# Designing a minibinder for a bacterial acetyltransferase of the isoleucine patch superfamily

Target sequence: MNNLINRIHFDGILYLTNRVVSRIPSHMIRLFFYRYCLGLTIGTNSSIFMDAWFDSKKNFNLGKNSVINQNCRLDNRGSITIGENVSISSEVCILTADHDLQSCDFTGRLRPVNIEDYVFIGTRAMILPGVTLGKGCAVAAGAVVTKSVPPFTIVAGVPAKPIGMRQTNLQYRLSYRRLFY

Starting binder sequence: GEIELTPEELRDARKVLKKYAPGRLSPKAKKRAEKILDKPKFTKEEFAEFAILMMAMFSPELRELLDEDDED

Here is the predicted structure of the unmutated complex.
């Protein structure tokens, strides 16, 4: 036991959390480890489903009554902040790191992603670094969001463009009660 | 500092252990995990042991490493 504990300490808790904890079929136990092993901030009545991948310890804040569905990649090296009553569908990719293509040194950079309250993100959407998804906006499945989205705006496509508006009086509270995963 | 499980977290951890430890953890490892879960507060050392044992139920690679350690 003690020798194994020392070996895991040297191998990095981030890797083990991504490879092992993400597959535990209890969301309460997964969130317990995400909070204590990765230092993630996760609000009440929120869920992160199985097979999530985090690129960093800390730098992640999930508000209450929000859900992140299966198989999402959450590149929190540049910080990810997610509000309340946000629904993120399966296989969504949120990036906060890239390279400056105009830099002669190919400089790496980190830019935060902010997802405000009542946002919906459809299956397999990609959110690029530095984007703010405004309150109540919706991202269609498969969209690639390259620029910030105004509140209550529906965007779709590659690159994502406005295609409509949502109602502005969103007052629902998300509640997901699936016991296993 | 110490890490404390809520009553709900403790109950769910016990359910997971009961359901998934058979055939995945040795009897010695299962008993150790059960003993750690007898109280809601963990020392740093107990948390590390608990974390490894919980992860080992879901990682064949970690189970293999754990078995090698216990055999010595």
């Amino acid at each position: 036991m003690n020798n194994l504990i020392n070996r895991i300490h040297f191998d990095g808790i981030l890797y083990l959390t991504n490879r092992v904890v993400s597959r535990i079929p209890s969301h309460m136990i997964r969130l317990f480890f995400y909070r204590y092993c990765l230092g993630l901030t996760i609000g009440t009545n929120s869920s992160i489903f199985m097979d999530a991948w985090f690129d960093s310890k800390k730098n992640f804040n999930l508000g209450k009554n929000s859900v992140i569905n299966q198989n999402c990649r959450l590149d929190n090296r540049g910080s990810i902040t997610i509000g309340e009553n946000v629904s993120i569908s399966s296989e969504v990719c949120i990036l906060t790191a890239d390279h400056d293509l105009q830099s002669c040194d190919f400089t790496g950079r980190l830019r935060p992603v902010n997802i405000e309250d009542y946002v919906f993100i459809g299956t397999r959407a990609m959110i690029l670094p530095g984007v703010t998804l405004g309150k109540g906006c919706a991202v269609a499945a498969g969209a690639v969001v390259t620029k910030s989205v105004p509140p209550f705006t529906i965007v779709a496509g590659v690159p994502a463009k406005p295609i409509g508006m949502r109602q502005t009086n969103l007052q629902y509270r998300l509640s997901y009660r699936r016991l296993f995963y | 500092g110490e890490i404390e499980l809520t009553p709900e977290e403790l109950r769910d951890a016990r359910k997971v252990l009961k359901k998934y430890a058979p055939g995945r953890l040795s009897p010695k490892a299962k008993k150790r995990a059960e003993k750690i879960l007898d109280k809601p507060k963990f020392t740093k050392e107990e948390f590390a042991e608990f974390a490894i044992l919980m992860m080992a139920m879901f990682s064949p690679e970690l189970r293999e490493l754990l078995d090698e350690d216990d055999e010595d």

All structures and binding effects here were computed, not measured, and may be mistaken.

## Helix 3 and the N-terminal loop

The first mutant carried F47L, in helix 3 of the binder. The starting design, which served as the baseline, had no reliable bound pose, so Phe47 had no contacts that could be assigned. The modelled interface deteriorated. The leucine mutant also lacked a dependable pose, leaving no structural explanation.

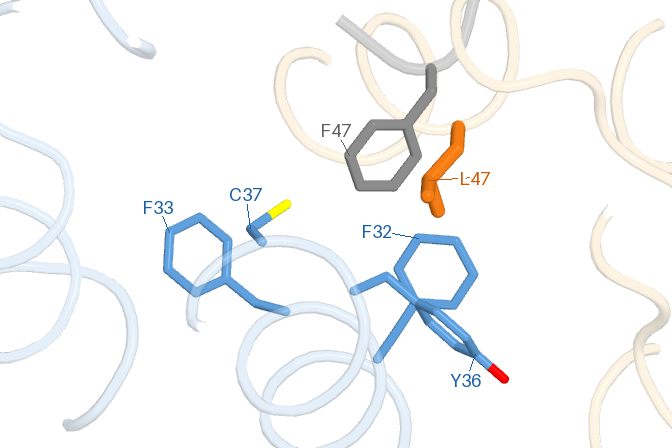
The F47L swap near target Phe32, Phe33, Tyr36 and Cys37, with the old side chain in gray, the new one in orange and target residues in blue. In every panel, a dashed line is a polar contact in that particular model; only those that persist from model to model count as bonds in the text.

I3E replaced a hydrophobic residue in the binder's N-terminal loop with an acidic one. The partners of Ile3 were likewise unknown. Again the modelled interface deteriorated, and with the mutant's placement still uncertain, the cost could not be traced to a contact.

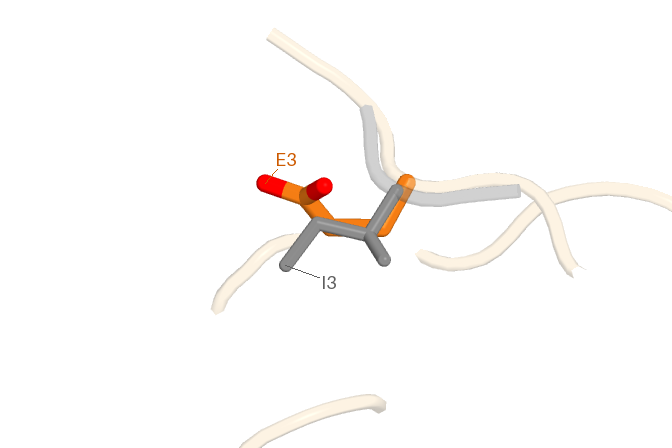
The I3E swap, with the old binder laid onto the new pose and no target residue near enough to draw.

Back in helix 3, M55W put a bulky, rigid indole in place of the flexible Met55, whose contacts were also undefined. This brought a deterioration in the modelled interface. No trustworthy pose emerged, so a poor fit of the larger ring was only a guess.

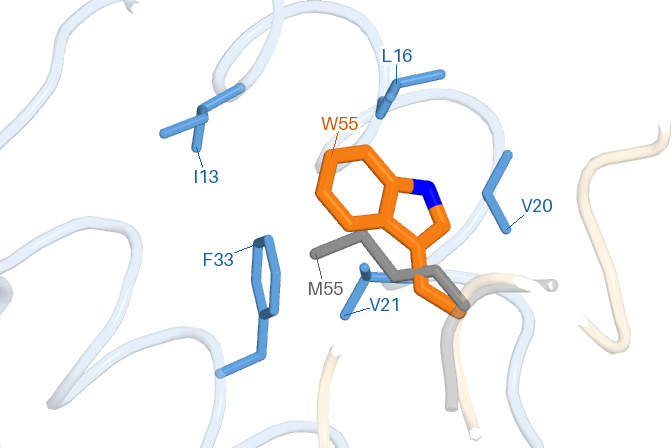
The M55W swap with target Ile13, Leu16, Val20, Val21 and Phe33.

F47Q exchanged Phe47, still without known partners, for a polar amide. The modelled interface was essentially unchanged, and the pose stayed unresolved. Nothing showed why glutamine was tolerated where leucine was not, and the starting design remained the baseline.

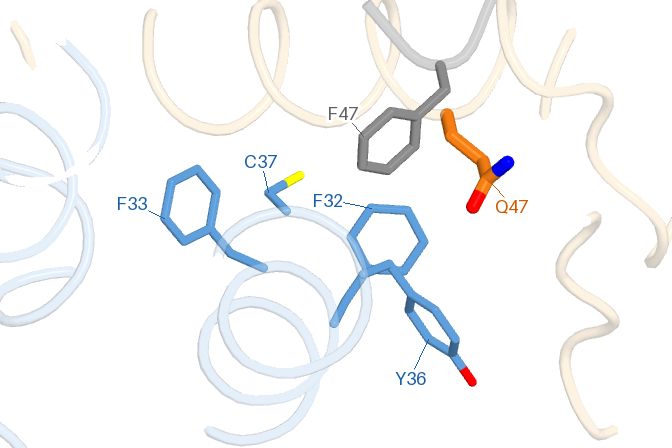
The F47Q swap with target Phe32, Phe33, Tyr36 and Cys37.

## Helix 1

V16L lengthened a hydrophobic side chain in binder helix 1, where Val16 had no assignable contacts. The modelled interface improved greatly. A credible pose appeared, with binder Leu16 resting against target Pro25, Ser26 and Ile29. Leucine reaches farther than valine and is better suited to a helix, and either property may have helped to seat the binder. This mutant became the baseline.

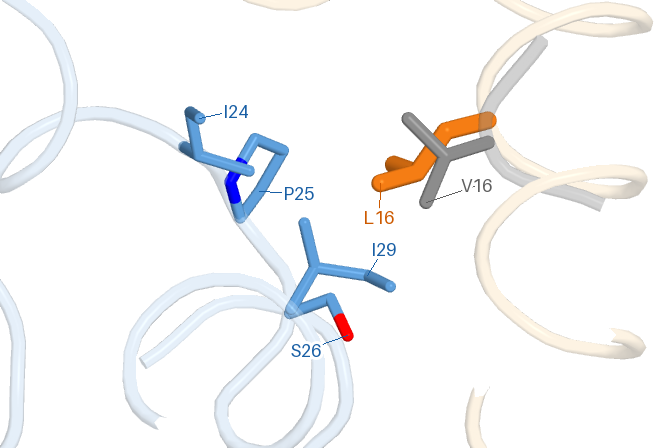
The V16L swap with target Ile24, Pro25, Ser26 and Ile29.

One helical turn away, D12E added a methylene group while preserving the negative charge. Binder Asp12 had formed a hydrogen bond to target Ser26 and lain against Met28 and Ile29. The swap improved the modelled interface. Glu12 kept all these interactions and also packed against Ser26, although binder Leu16 lost touch with target Pro25. The longer side chain probably made the same hydrogen bond with a closer fit. The new baseline was V16L + D12E.

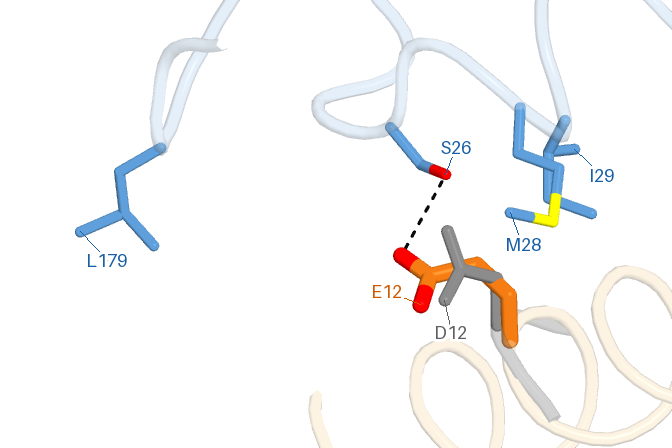
The D12E swap with target Ser26, Met28, Ile29 and Leu179.

## Helix 3 and its flanking loops

F50M removed an aromatic ring from helix 3, where binder Phe50 had packed against target Phe32 and Phe33. The modelled interface deteriorated sharply. Met50 only grazed Phe32 and no longer engaged Phe33. A slender, flexible chain apparently could not replace the broad face that a ring offers to other rings.

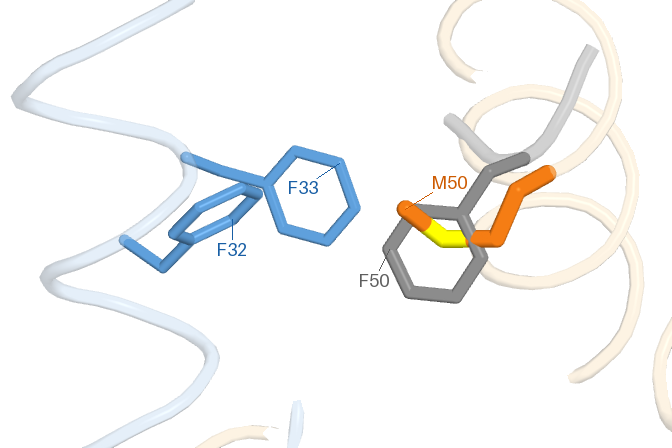
The F50M swap with target Phe32 and Phe33.

In the loop after helix 3, binder Ser59 lay against target Val20, and S59F replaced it with a large hydrophobic residue. A steep deterioration of the modelled interface followed. Phe59 touched the same valine and gained no other partner, so the contacts did not explain the loss. Serine often caps the start of a helix, and the loop leading into helix 4 may have needed a small, polar residue.

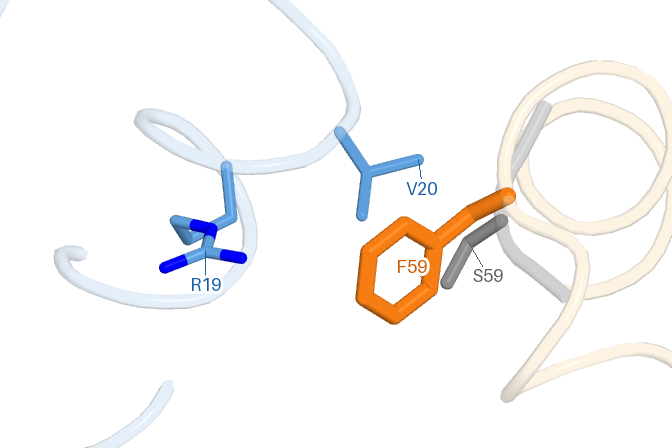
The S59F swap with target Arg19 and Val20.

A51M extended binder Ala51, a helix 3 residue in contact with target Phe33. The modelled interface deteriorated. Met51 retained Phe33 and reached Cys37, but binder Phe47 lost its own contact with Phe33. The longer chain may have crowded its neighbor, gaining one contact at the expense of a more useful one.

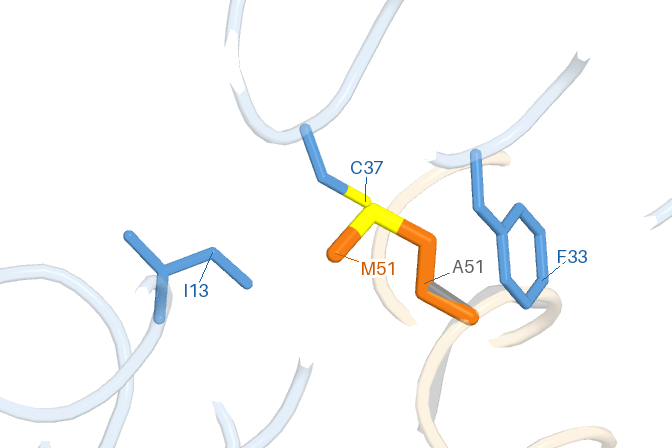
The A51M swap with target Ile13, Phe33 and Cys37.

F42Y added a hydroxyl group to binder Phe42, which sat in the loop before helix 3 and made no persistent contact with the target. Here the modelled interface deteriorated. Tyr42 found no lasting partner either, and the losses lay elsewhere: binder Phe50 left target Phe32, while binder Asp69 lost its packing against target Asn3 and its hydrogen bond to the Leu4 backbone. The hydroxyl may have disturbed the binder's own packing and shifted these residues.

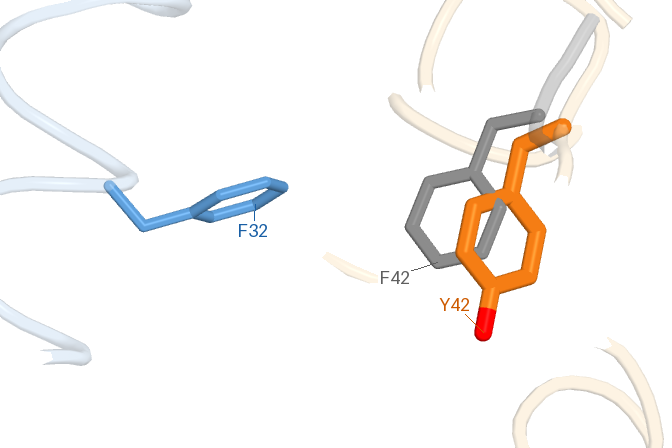
The F42Y swap with target Phe32.

## Helix 4

L62R introduced a positive charge into helix 4, at a binder leucine that had only brushed target Leu4. The modelled interface deteriorated severely, and the mutant could no longer be placed reliably on the target. So faint a contact hardly accounted for this. Leu62 may have supported the binder's fold, or its surroundings may have been too nonpolar for arginine.

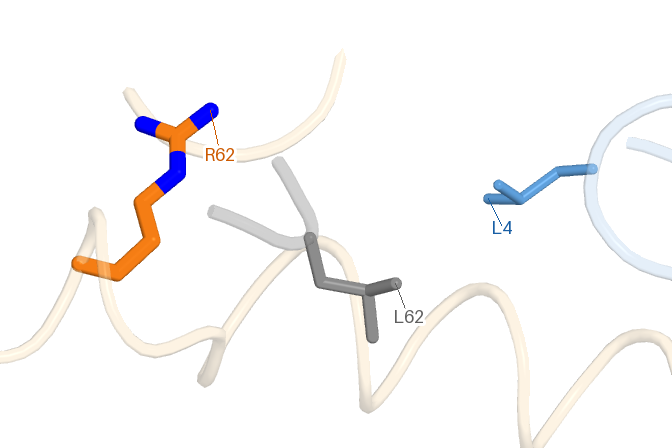
The L62R swap near target Leu4, with the mutant laid onto the earlier design's pose.

One turn along, L66Y replaced binder Leu66, which had nestled against target Met1 and Leu4. The result was a deterioration of the modelled interface. Tyr66 held no stable contact, and binder Ile52 and Leu53 also let go of target Met1. The larger, more polar ring seemed to disrupt an aliphatic cluster around the target's N-terminus. The baseline was still V16L + D12E.

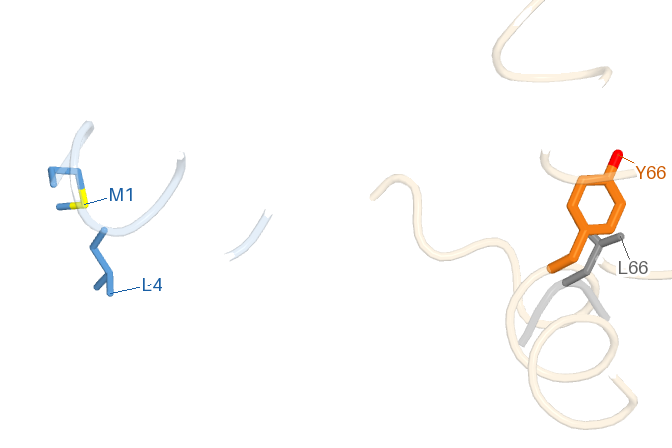
The L66Y swap with target Met1 and Leu4.

## The surface around target Phe32 and Phe33

M54F placed a ring in helix 3, where binder Met54 had touched only target Phe33. The modelled interface improved. Phe54 spanned target Ile24, Ile29 and Phe33, and binder Met55 also reached Phe33. In exchange, binder Leu16 lost target Ser26, binder Ala48 lost target Ile5, and binder Phe50 lost target Phe32. Fuller coverage of the hydrophobic surface beside Phe33 presumably outweighed these losses, and the baseline became V16L + D12E + M54F.

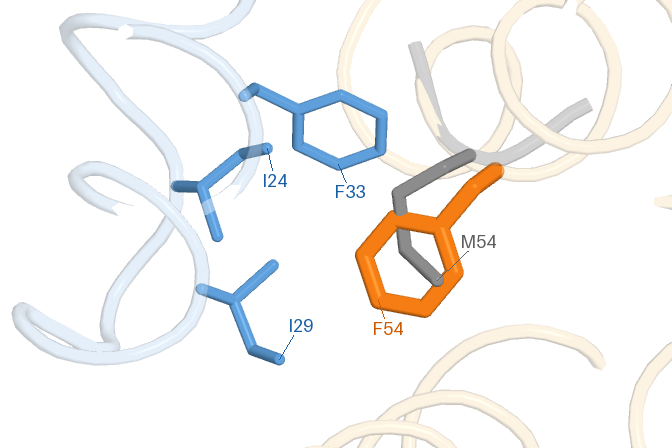
The M54F swap with target Ile24, Ile29 and Phe33.

F50L put a branched aliphatic side chain in place of binder Phe50, which now rested on target Phe33 alone. The modelled interface deteriorated markedly. Leu50 made no lasting contact, binder Phe54 lost target Ile24 and Ile29, and binder Phe47 lost target Tyr36. Binder Leu16 regained target Ser26 and binder Asp69 gained a hydrogen bond to the target's Leu4 backbone, but these did not compensate. Together with F50M, this suggested that position 50 needed the ring's size and shape as well as its hydrophobicity.

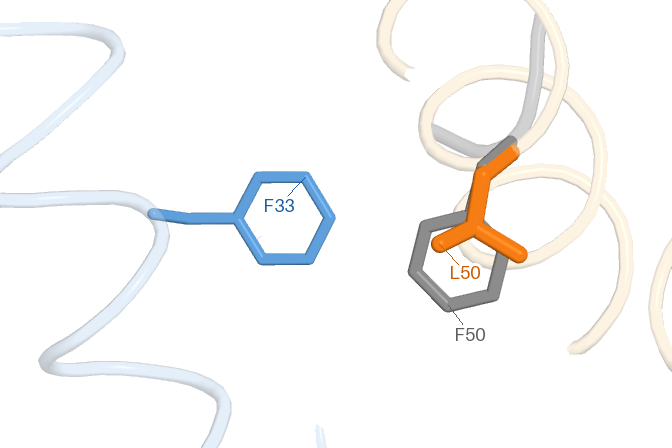
The F50L swap with target Phe33.

M55R put a charged side chain where binder Met55 had packed against target Val20, Val21 and Phe33. The modelled interface suffered a large deterioration, and no dependable pose remained. Those nonpolar residues offered nothing to offset the cost of stripping water from arginine. Since tryptophan had also fared poorly, albeit in the starting design, the site seemed to prefer a nonpolar side chain of moderate size.

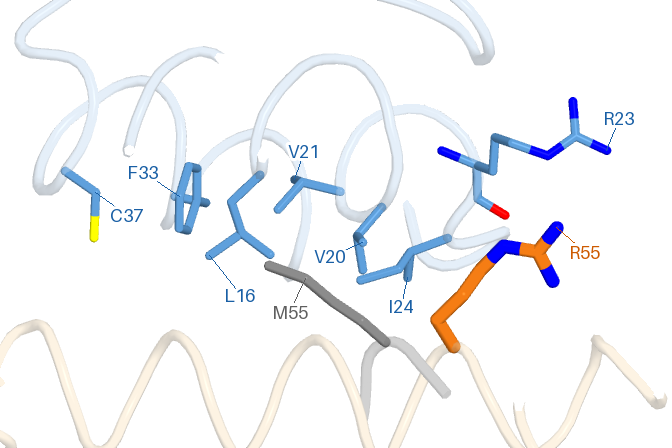
The M55R swap with target Leu16, Val20, Val21, Arg23, Ile24, Phe33 and Cys37.

In the binder's N-terminal loop, L5M replaced a leucine that leaned on target Phe32. With this swap the modelled interface improved, and the mutant became the baseline. Met5 had the same partner, so the contacts alone did not explain the gain. Its flexible, sulfur-containing chain may have settled more closely against the ring.

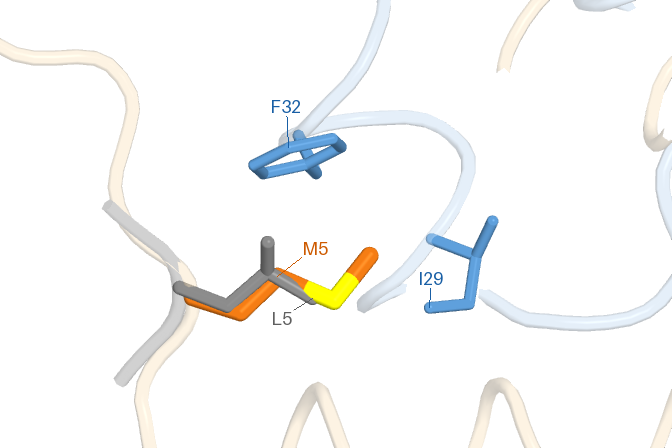
The L5M swap with target Ile29 and Phe32.

## The whole interface

The best design was L5M + D12E + V16L + M54F. Its modelled interface was greatly improved over that of the start, and its pose was predicted with confidence.

Final binder sequence: GEIEMTPEELREARKLLKKYAPGRLSPKAKKRAEKILDKPKFTKEEFAEFAILFMAMFSPELRELLDEDDED

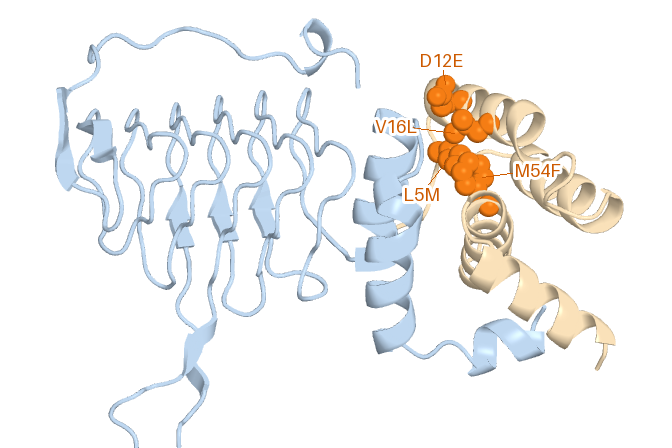
The final complex, with the target in pale blue, the binder in pale orange and side chains that differ from the start as orange spheres.

The predictions favored a largely hydrophobic binder face with an aromatic center. In helix 3, Phe47, Phe50, Ala51 and Phe54 gathered around target Phe33, with Phe47 extending to Phe32, Tyr36 and Cys37, and Phe54 to Ile24 and Ile29. Rings were preferred at binder positions 50 and 54, a small side chain at 51, and methionine at 55 against target Val20 and Val21. Position 47 was less certain, having been varied only before a pose emerged.

On one flank, the models favored binder Leu16 against target Ile29, binder Glu12 hydrogen-bonded to target Ser26, and binder Met5 beside Ile3 on target Phe32. On the other, the binder's aliphatic Ile52, Leu53, Leu65 and Leu66 covered the target's N-terminal patch around Met1 and Leu4. Nearby, binder Glu68 formed a salt bridge with target Arg7, and binder Asp69 made hydrogen bonds to target Asn3 and the backbone of Met1 and Leu4, though neither acidic residue was varied.

The predictions disfavored charge at binder positions 3, 55 and 62, added bulk at 51, 55, 59 and 66, a hydroxyl on Phe42, and loss of the ring at 50. They favored modest changes in reach and shape that kept each contact's chemistry and left the aromatic center intact.